The target is Holliday junction branch migration complex subunit RuvA from Aquificales.

Target sequence (residues unprefixed): MLEFIEGEVIESTESFAIIFSAGFGIKLYTPYKIHLGKSRIYTYLTFKDETFKLFGFRTSKERDLFIKLTNINGIGVKHAFSILANLSVDEIINSIENQDISLLTSVPGIGKKTAHRIVLELKGKIDFEDEHLIKDVLEALKELGFEKSKALPVVREVIKNTSDIQNIIKYSLQKLTEKS

Starting antibody Fv (heavy chain H:, light chain L:, each numbered sequentially): VH: DVQLQESGPSLVKPSQTLSLTCSVTGDYGDDDLWSWIRKFPGNRLEYMGYVDNDGDTFYNPSLKSRISITRDTSKNQYYLDLNSVTTEDTATYYCANGREGYWGQGTLVTVSA VL: DIVLTQSPATLSVTPGNSVSLSCRASQSVGLALHWYQQKSHESPRLLIKYANQRDSGIPSRFRGRGRGTRFRLSINSVETEDFGMYFCQQIYGDLSTFGGGTKLEIK

Predicted starting complex, target first:
């Protein structure tokens, strides 16, 4: 399976990019524009209806969410692309895990039934390694008296710079008590 | 394109039921919310409620048991019934496709003895 | 109820200049905000849906931006046909609400 392509993005629109790599110009269907120039694009190759399609994403998490979304009955590429174009990975995960139907329906093309199905099918099934770590940190902060919903943005920012759970808790506490 | 047109009486007496029809032409989406909105004298807008494609409804709590929104899919029409009207229900009534932001032309309904 | 507060209430502009209109929500509505133009005795005309998507046939001089609680409608190089009332609507939950409007007038 093709994990990513590294090369020079020479063309990009809201719906596709062309990356030049190893002498090949490779067209990738993307939910958003990708900056021109040197890039690594995470890929997902599909074969459906006698046609190959190569999808491209800025991060492996976005690609993995795309796959999870499109595997849901009634959820297609158009739905998944609209979600990824308009919500961050963190917003998508938080909406699903907190059952925030209204945030999902604020995305164009995502109605109530679609949003409920996404939450039903994916809640508790998003299994990124740092999501387990974030969950553990939030439980610890809850026991210290901090609401999970208020602590979550702080924890996500801290975890970008450290993977040690004791330090993540320490630095998150510092930020939460600064009231910034 | 979706087009919406309101029809019904322009004058209703207090304590009666105000009944309006919205006729819809064009394509009809699975997640569309078929809504009624009214504009009072003084230009304040109030969202009244909706009926969805499954026939499920939502009503503004301020209208509670006075409002009913129903539809007839065979005629591409949906309806507003507002019971026990008073002069304070005098407004321009719009039907609208709530998620897509398309409104009918509106119909003025006056509640007067 | 989610309260939408529009500012300014009235905005005077010379044609050819650019303006920005504000809509603020009392709580986050994500991207679920529409912008309308309404001229006297007309039904509302949809300009921008879902905060930033111009409706079909709307001139490129209209641009929406924002998410959450703060939204702006920009009109670059205002034309005489642009004068009128502008209002926002949130469609976040089941109960939609509307802003009080901004009147755009010639000066």
């Amino acid at each position: 399976m093709l994990e990513f392509i590294e090369g020079e993005v020479i063309e990009s629109t809201e719906s596709f990019a062309i990356i030049f790599s190893a002498g090949f110009g490779i067209k990738l269907y993307t939910p958003y524009k990708i900056h021109l120039g040197k890039s690594r694009i995470y890929t997902y190759l599909t074969f459906k209806d006698e046609t190959f399609k190569l999808f491209g994403f800025r991060t492996s998490k976005e690609r993995d969410l795309f796959i999870k979304l499109t595997n849901i009955n009634g959820i297609g590429v158009k739905h998944a692309f609209s979600i990824l174009a308009n919500l961050s990975v963190d917003e998508i995960i938080n909406s699903i895990e907190n059952q925030d139907i209204s945030l999902l329906t604020s995305v164009p093309g995502i109605g109530k039934k679609t949003a409920h199905r996404i939450v039903l099918e994916l809640k508790g099934k998003i299994d990124f390694e740092d999501e387990h770590l974030i969950k553990d940190v939030l439980e610890a902060l809850k026991e210290l008296g901090f609401e999970k919903s208020k602590a979550l943005p702080v924890v996500r920012e801290v975890i970008k710079n450290t993977s040690d759970i004791q330090n993540i808790i320490k630095y998150s506490l510092q930020k939460l008590t600064e009231k910034s | 394109d979706v087009q919406l047109q309101e029809s019904g009486p322009s004058l209703v007496k207090p304590s009666q039921t105000l009944s309006l029809t919205c006729s819809v032409t064009g394509d009809y989406g699975d997640d569309d919310l078929w809504s009624w909105i009214r504009k009072f004298p003084g230009n304040r807008l109030e969202y009244m409620g909706y009926v969805d494609n499954d026939g499920d409804t939502f009503y503004n709590p301020s209208l509670k048991s006075r409002i009913s929104i129903t539809r007839d899919t065979s005629k591409n029409q949906y309806y507003l019934d507002l019971n026990s009207v008073t002069t304070e229900d005098t407004a321009t009534y719009y039907c609208a496709n709530g998620r897509e932001g398309y409104w009918g032309q509106g119909t003025l309904v006056t509640v007067s003895a | 109820d989610i309260v939408l507060t529009q500012s300014p209430a009235t905005l005077s502009v010379t044609p050819g200049n650019s303006v920005s209109l504000s809509c603020r929500a009392s709580q986050s509505v994500g991207l679920a905000l529409h912008w309308y133009q309404q001229k006297s005795h007309e039904s509302p005309r949809l300009l921008i849906k879902y905060a930033n998507q111009r409706d079909s046939g709307i001139p490129s001089r209209f641009r929406g931006r924002g998410r959450g609680t703060r939204f702006r409608l920009s009109i670059n190089s205002v034309e005489t046909e642009d004068f009128g009332m502008y209002f926002c609507q949130q469609i976040y939950g089941d109960l939609s609400t509307f802003g009080g409007g901004t009147k755009l007038e010639i000066k």

All structures and binding outcomes here are computed predictions, not measurements.

## Mutant 1

Could H:L33->E/L:G30->Y give the binder a tighter hold on the target?

Yes, the predicted hold is tighter, and this mutant becomes the incumbent, the design that later substitutions build on. L:G30 only grazes L103 and S106, whereas tyrosine rests against the hydrophobic L103. H:L33 has no lasting contact, while glutamate brings an opposite charge just within reach of K112. Either may help.

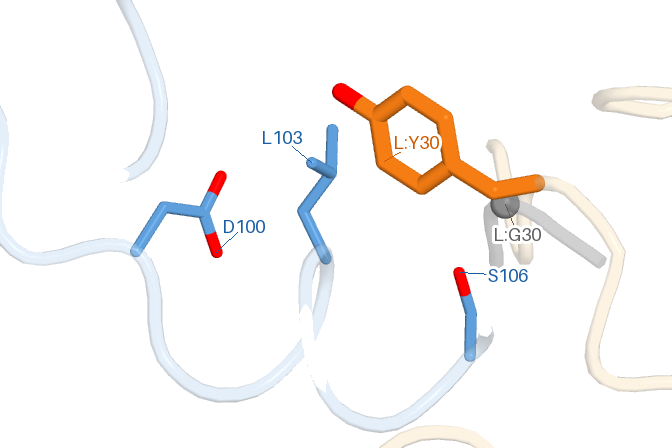
L:G30->Y is shown with the old side chain gray, the new one orange, and target residues D100, L103 and S106 blue. These views use one predicted model apiece and draw its polar contacts as dashes; the discussion ignores those that don't recur across predictions.

## Mutant 2

Should L:A32->G/L:L95->P be considered a gain-of-binding variant?

No, predicted binding is about unchanged, and the incumbent stays. Losing the L:A32 methyl reduces contact with S106, while neither residue at L:95 engages the target. K113 trades H:D31 for a salt bridge with H:D56, which may compensate.

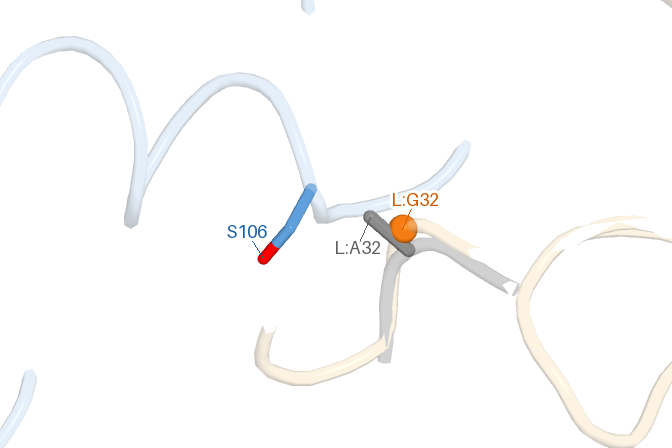
L:A32->G is shown with target S106.

## Mutant 3

What happens to affinity when H:Y50->R/H:D54->T is introduced?

Predicted affinity falls, so the incumbent stays. H:Y50 hydrogen-bonds to K112, but arginine puts a positive charge beside that lysine. Threonine gives up the H:D54 salt bridge to K113. Both changes seem ill suited to this basic patch.

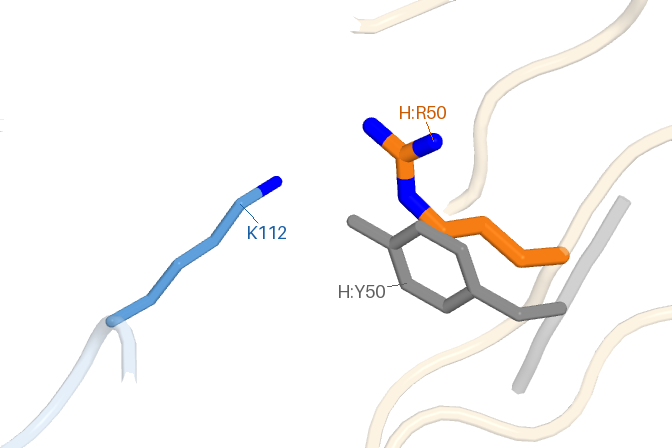
H:Y50->R is shown with target K112.

## Mutant 4

Could H:Y28->S/L:I91->F tighten the hold?

Yes, the modelled hold tightens, and both substitutions carry forward. Phenylalanine brushes T105, where isoleucine had no stable contact, and neighboring L:Y92 now settles against L103. H:28 stays off the target. Better packing around CDR-L3 is a plausible cause.

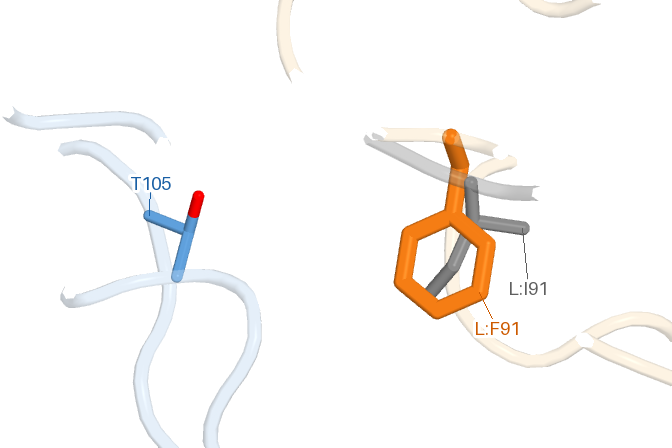
L:I91->F is shown with target T105.

## Mutant 5

Should H:D54->H/L:Y30->D count as a gain-of-binding variant?

No, predicted binding drops sharply, and the incumbent stays. The mutant cannot be placed reliably, so its contacts are unknown. It removes an acid paired with K113 and replaces the ring against L103 with a charge, both plausibly costly.

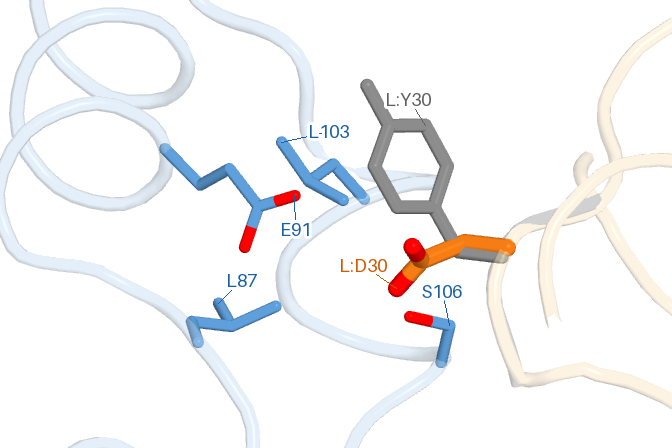
L:Y30->D is laid onto the incumbent's pose, with target L87, E91, L103 and S106.

## Mutant 6

What happens to affinity with H:G29->D/L:V29->I/L:L33->F/L:L95->P?

Computed affinity holds about steady, and nothing carries forward. L:29 skims S106 as either valine or isoleucine. The other positions make no lasting target contact before or after, which probably explains the tolerance.

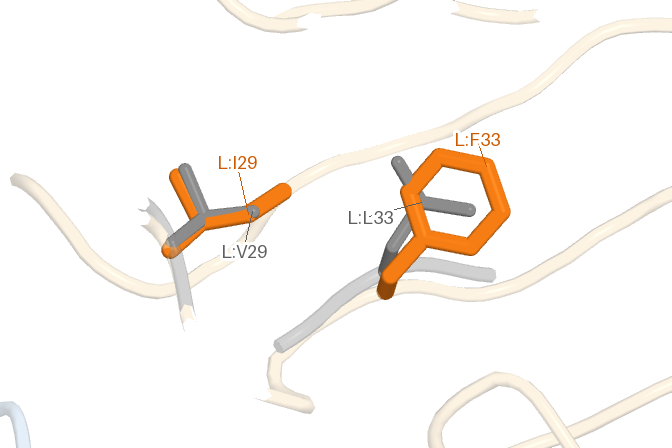
L:V29->I/L:L33->F is shown, with no target residue close enough to draw.

## Mutant 7

Could H:G29->D/L:Q53->T give a tighter hold?

No, the predicted hold stays similar, and the incumbent remains. H:29 again stays off the target. The shorter threonine loses the contact of L:Q53 with P108, suggesting that this contact contributes little.

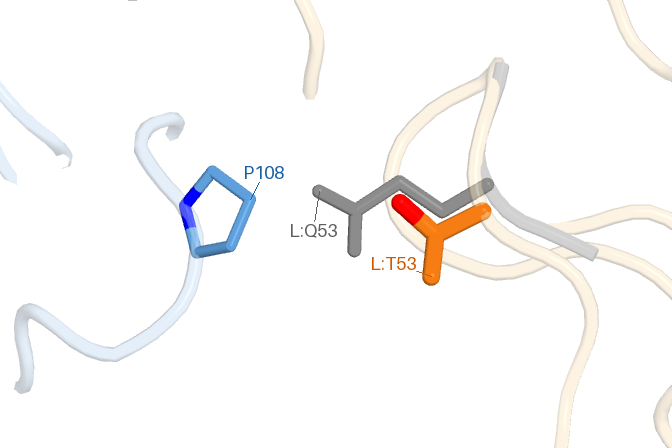
L:Q53->T is shown with target P108.

## Mutant 8

Should H:Y50->G/L:A32->G be considered a gain-of-binding variant?

No, it is predicted to lose binding and is set aside. K112 loses both its hydrogen bond from H:Y50 and its salt bridge with L:D94, while contact between L:32 and S106 thins. Because mutant 2 tolerates L:A32->G, the missing tyrosine is the likelier cause.

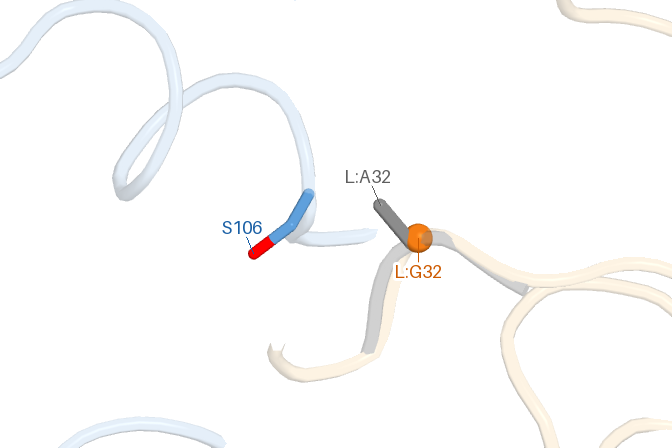
L:A32->G appears beside target S106.

## Mutant 9

What happens to affinity when H:D30->A/L:Q53->K is introduced?

Predicted affinity barely moves, so the incumbent stays. Alanine gives up only a glancing contact with K113, and lysine lies against P108 as glutamine does. Apparently, not every acid near K113 matters.

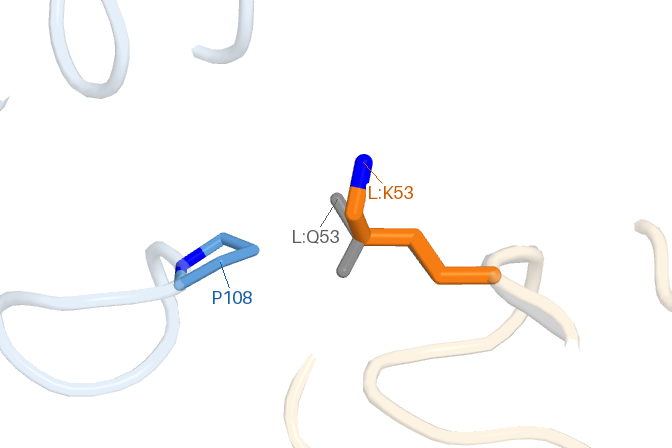
L:Q53->K is shown with target P108.

## Mutant 10

Could H:D31->S/L:Y50->E strengthen the hold?

No, the modelled hold is far looser, and the incumbent stays. H:D31 hydrogen-bonds to T114 and the backbone of G111 and K113, and serine keeps none of this. Aspartate probably suits the exposed backbone amides where this target helix begins. Meanwhile, the L:Y50 ring covers S106, V107 and P108, but glutamate retains only P108. Either loss could dominate.

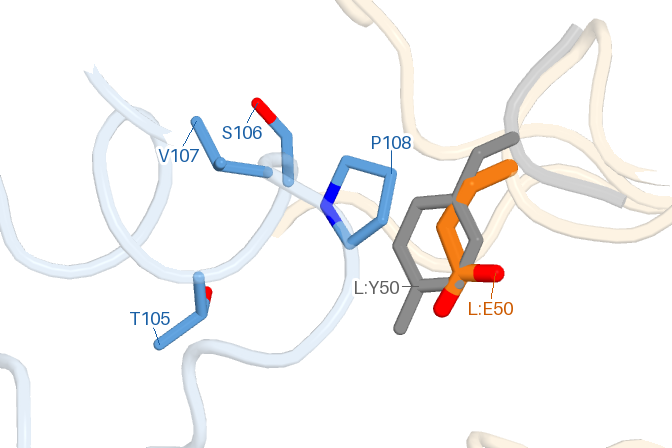
L:Y50->E is shown with target T105, S106, V107 and P108.

## Mutant 11

Should H:D31->S/H:Y50->S/L:Y30->R/L:Y50->M count as a gain-of-binding variant?

No, a large loss is predicted, and the incumbent remains. No trustworthy binding arrangement emerges. The H:D31 carboxylate disappears along with the tyrosines facing K112, L103 and S106 to P108, so the blame cannot be divided.

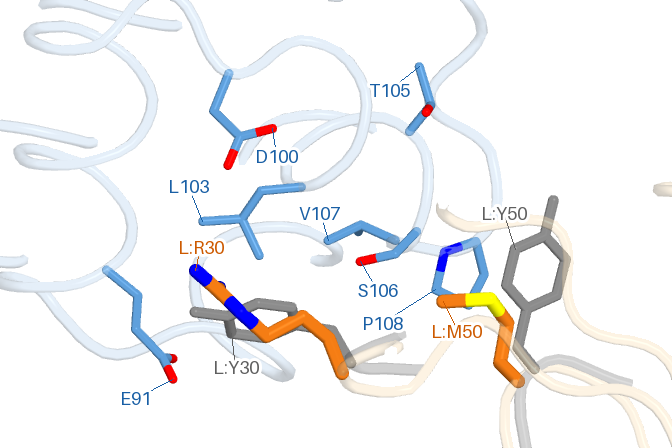
L:Y50->M/L:Y30->R is laid onto the incumbent's pose, with target E91, D100, L103, T105, S106, V107 and P108.

## Mutant 12

What happens to affinity with L:L31->I/L:Y50->N/L:Y92->H/L:G93->E?

Computed affinity falls, and the incumbent stays. L:I31 keeps N86 and adds S106. L:N50 hydrogen-bonds to the S106 backbone and keeps P108, but loses V107. L:H92 retains S102 while dropping L103 and the hydrogen bond to D100, and L:E93 loses glycine's faint touch on S102. The new contacts may not repay the lost aromatic packing.

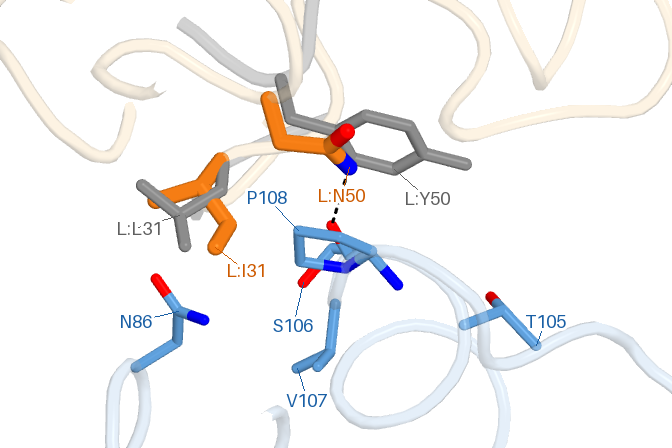
L:Y50->N/L:L31->I is shown with target N86, T105, S106, V107 and P108.

## Mutant 13

Could L:A32->G/L:F91->I give a tighter hold?

No, the predicted hold loosens, and the incumbent remains. Glycine again weakens contact with S106. Mutants 2 and 4 point toward the lost phenylalanine as the cause, but both residues at L:91 merely graze T105 here, so the contacts do not explain that preference.

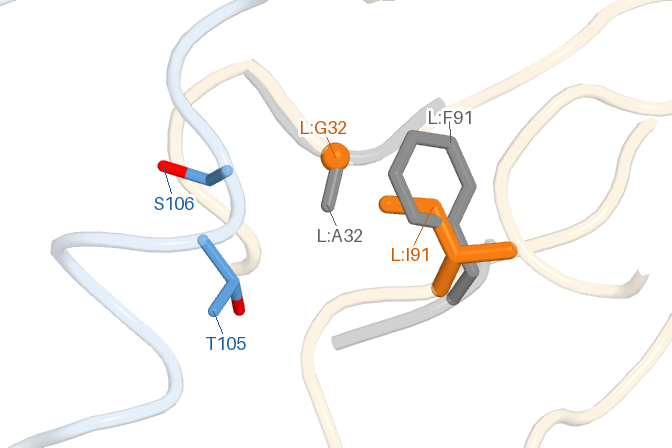
L:A32->G/L:F91->I is shown with target T105 and S106.

## Mutant 14

Should L:V29->I/L:L31->F/L:Q53->T/L:Y92->S be considered a gain-of-binding variant?

Yes, it gains predicted binding and becomes the incumbent. L:F31 lies against S106, whereas leucine met N86. L:I29 still skims S106, and L:T53 leaves P108. L:S92 gives up tyrosine's contacts with D100 and L103, only brushing S102 and T105.

Elsewhere, H:D52 and H:D56 gain salt bridges to K113 and H:R99 hydrogen-bonds to the I110 backbone, although hydrogen bonds from H:D31 to K113, H:Y50 to K112 and L:R67 to N86 disappear. Since the L:29 and L:53 substitutions appear in neutral mutants, those at L:31 and L:92 may be reseating the binder.

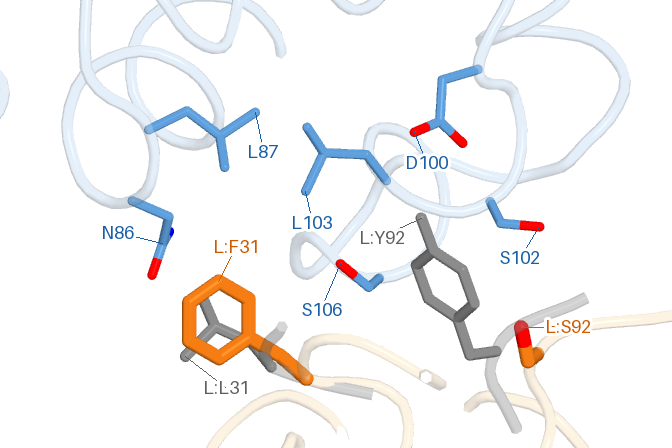
L:Y92->S/L:L31->F is shown with target N86, L87, D100, S102, L103 and S106.

## Mutant 15

What happens to affinity when H:D31->N/H:D52->E is introduced?

Predicted affinity falls, and the incumbent stays. Uncharged asparagine loses aspartate's hydrogen bonds to G111 and T114, only grazing I110 and G111. The longer glutamate switches its salt bridge from K113 to K112, and H:D56 also loses K113. Both charge and reach seem to matter.

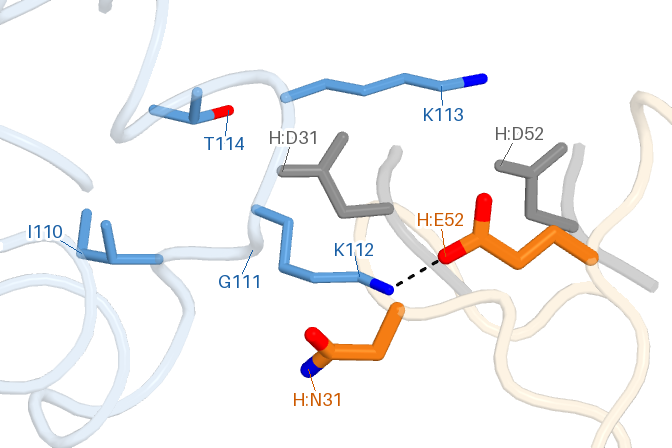
H:D31->N/H:D52->E is shown with target I110, G111, K112, K113 and T114.

## What does this target want from a binder?

The best design overall is mutant 14, predicted to bind far better than the start, with a confidently modelled interface.

Final sequence: VH: DVQLQESGPSLVKPSQTLSLTCSVTGDSGDDDEWSWIRKFPGNRLEYMGYVDNDGDTFYNPSLKSRISITRDTSKNQYYLDLNSVTTEDTATYYCANGREGYWGQGTLVTVSA VL: DIVLTQSPATLSVTPGNSVSLSCRASQSIYFALHWYQQKSHESPRLLIKYANTRDSGIPSRFRGRGRGTRFRLSINSVETEDFGMYFCQQFSGDLSTFGGGTKLEIK

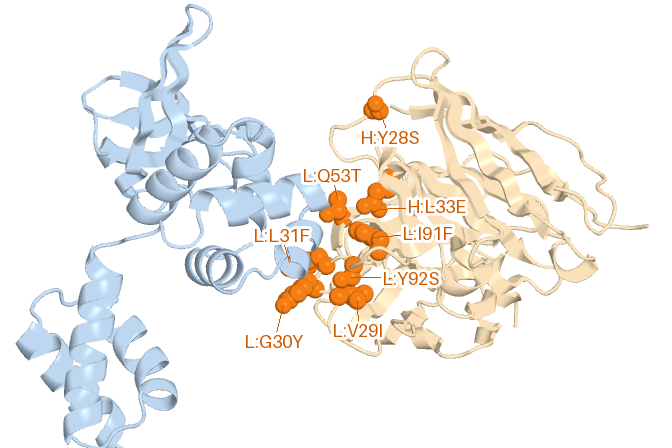
The final complex shows the target pale blue, the binder pale orange, and side chains that differ from the start as orange spheres.

The predictions favor acids around the target's lysines: H:E33 and L:D94 for K112, and H:D52, H:D54 and H:D56 for K113. They favor aspartate at H:31 for hydrogen bonds to G111 and T114. H:R99 bonds to the backbone of T105 and I110, and L:R67 pairs with E91, though neither is varied.

On the light chain, they favor aromatic packing, with L:Y30 against D100, S102 and L103, L:F31 beside the small L:A32 on S106, and L:Y50 across S106 to P108. L:F91 and H:Y50 also seem worth keeping, while H:29, L:53 and L:95 tolerate the substitutions tried.

They disfavor mutants that put positive charge at H:50, replace H:D31 or H:D54, or remove the rings at L:30 and L:50. Because substitutions always come in groups, each single-position preference remains an inference.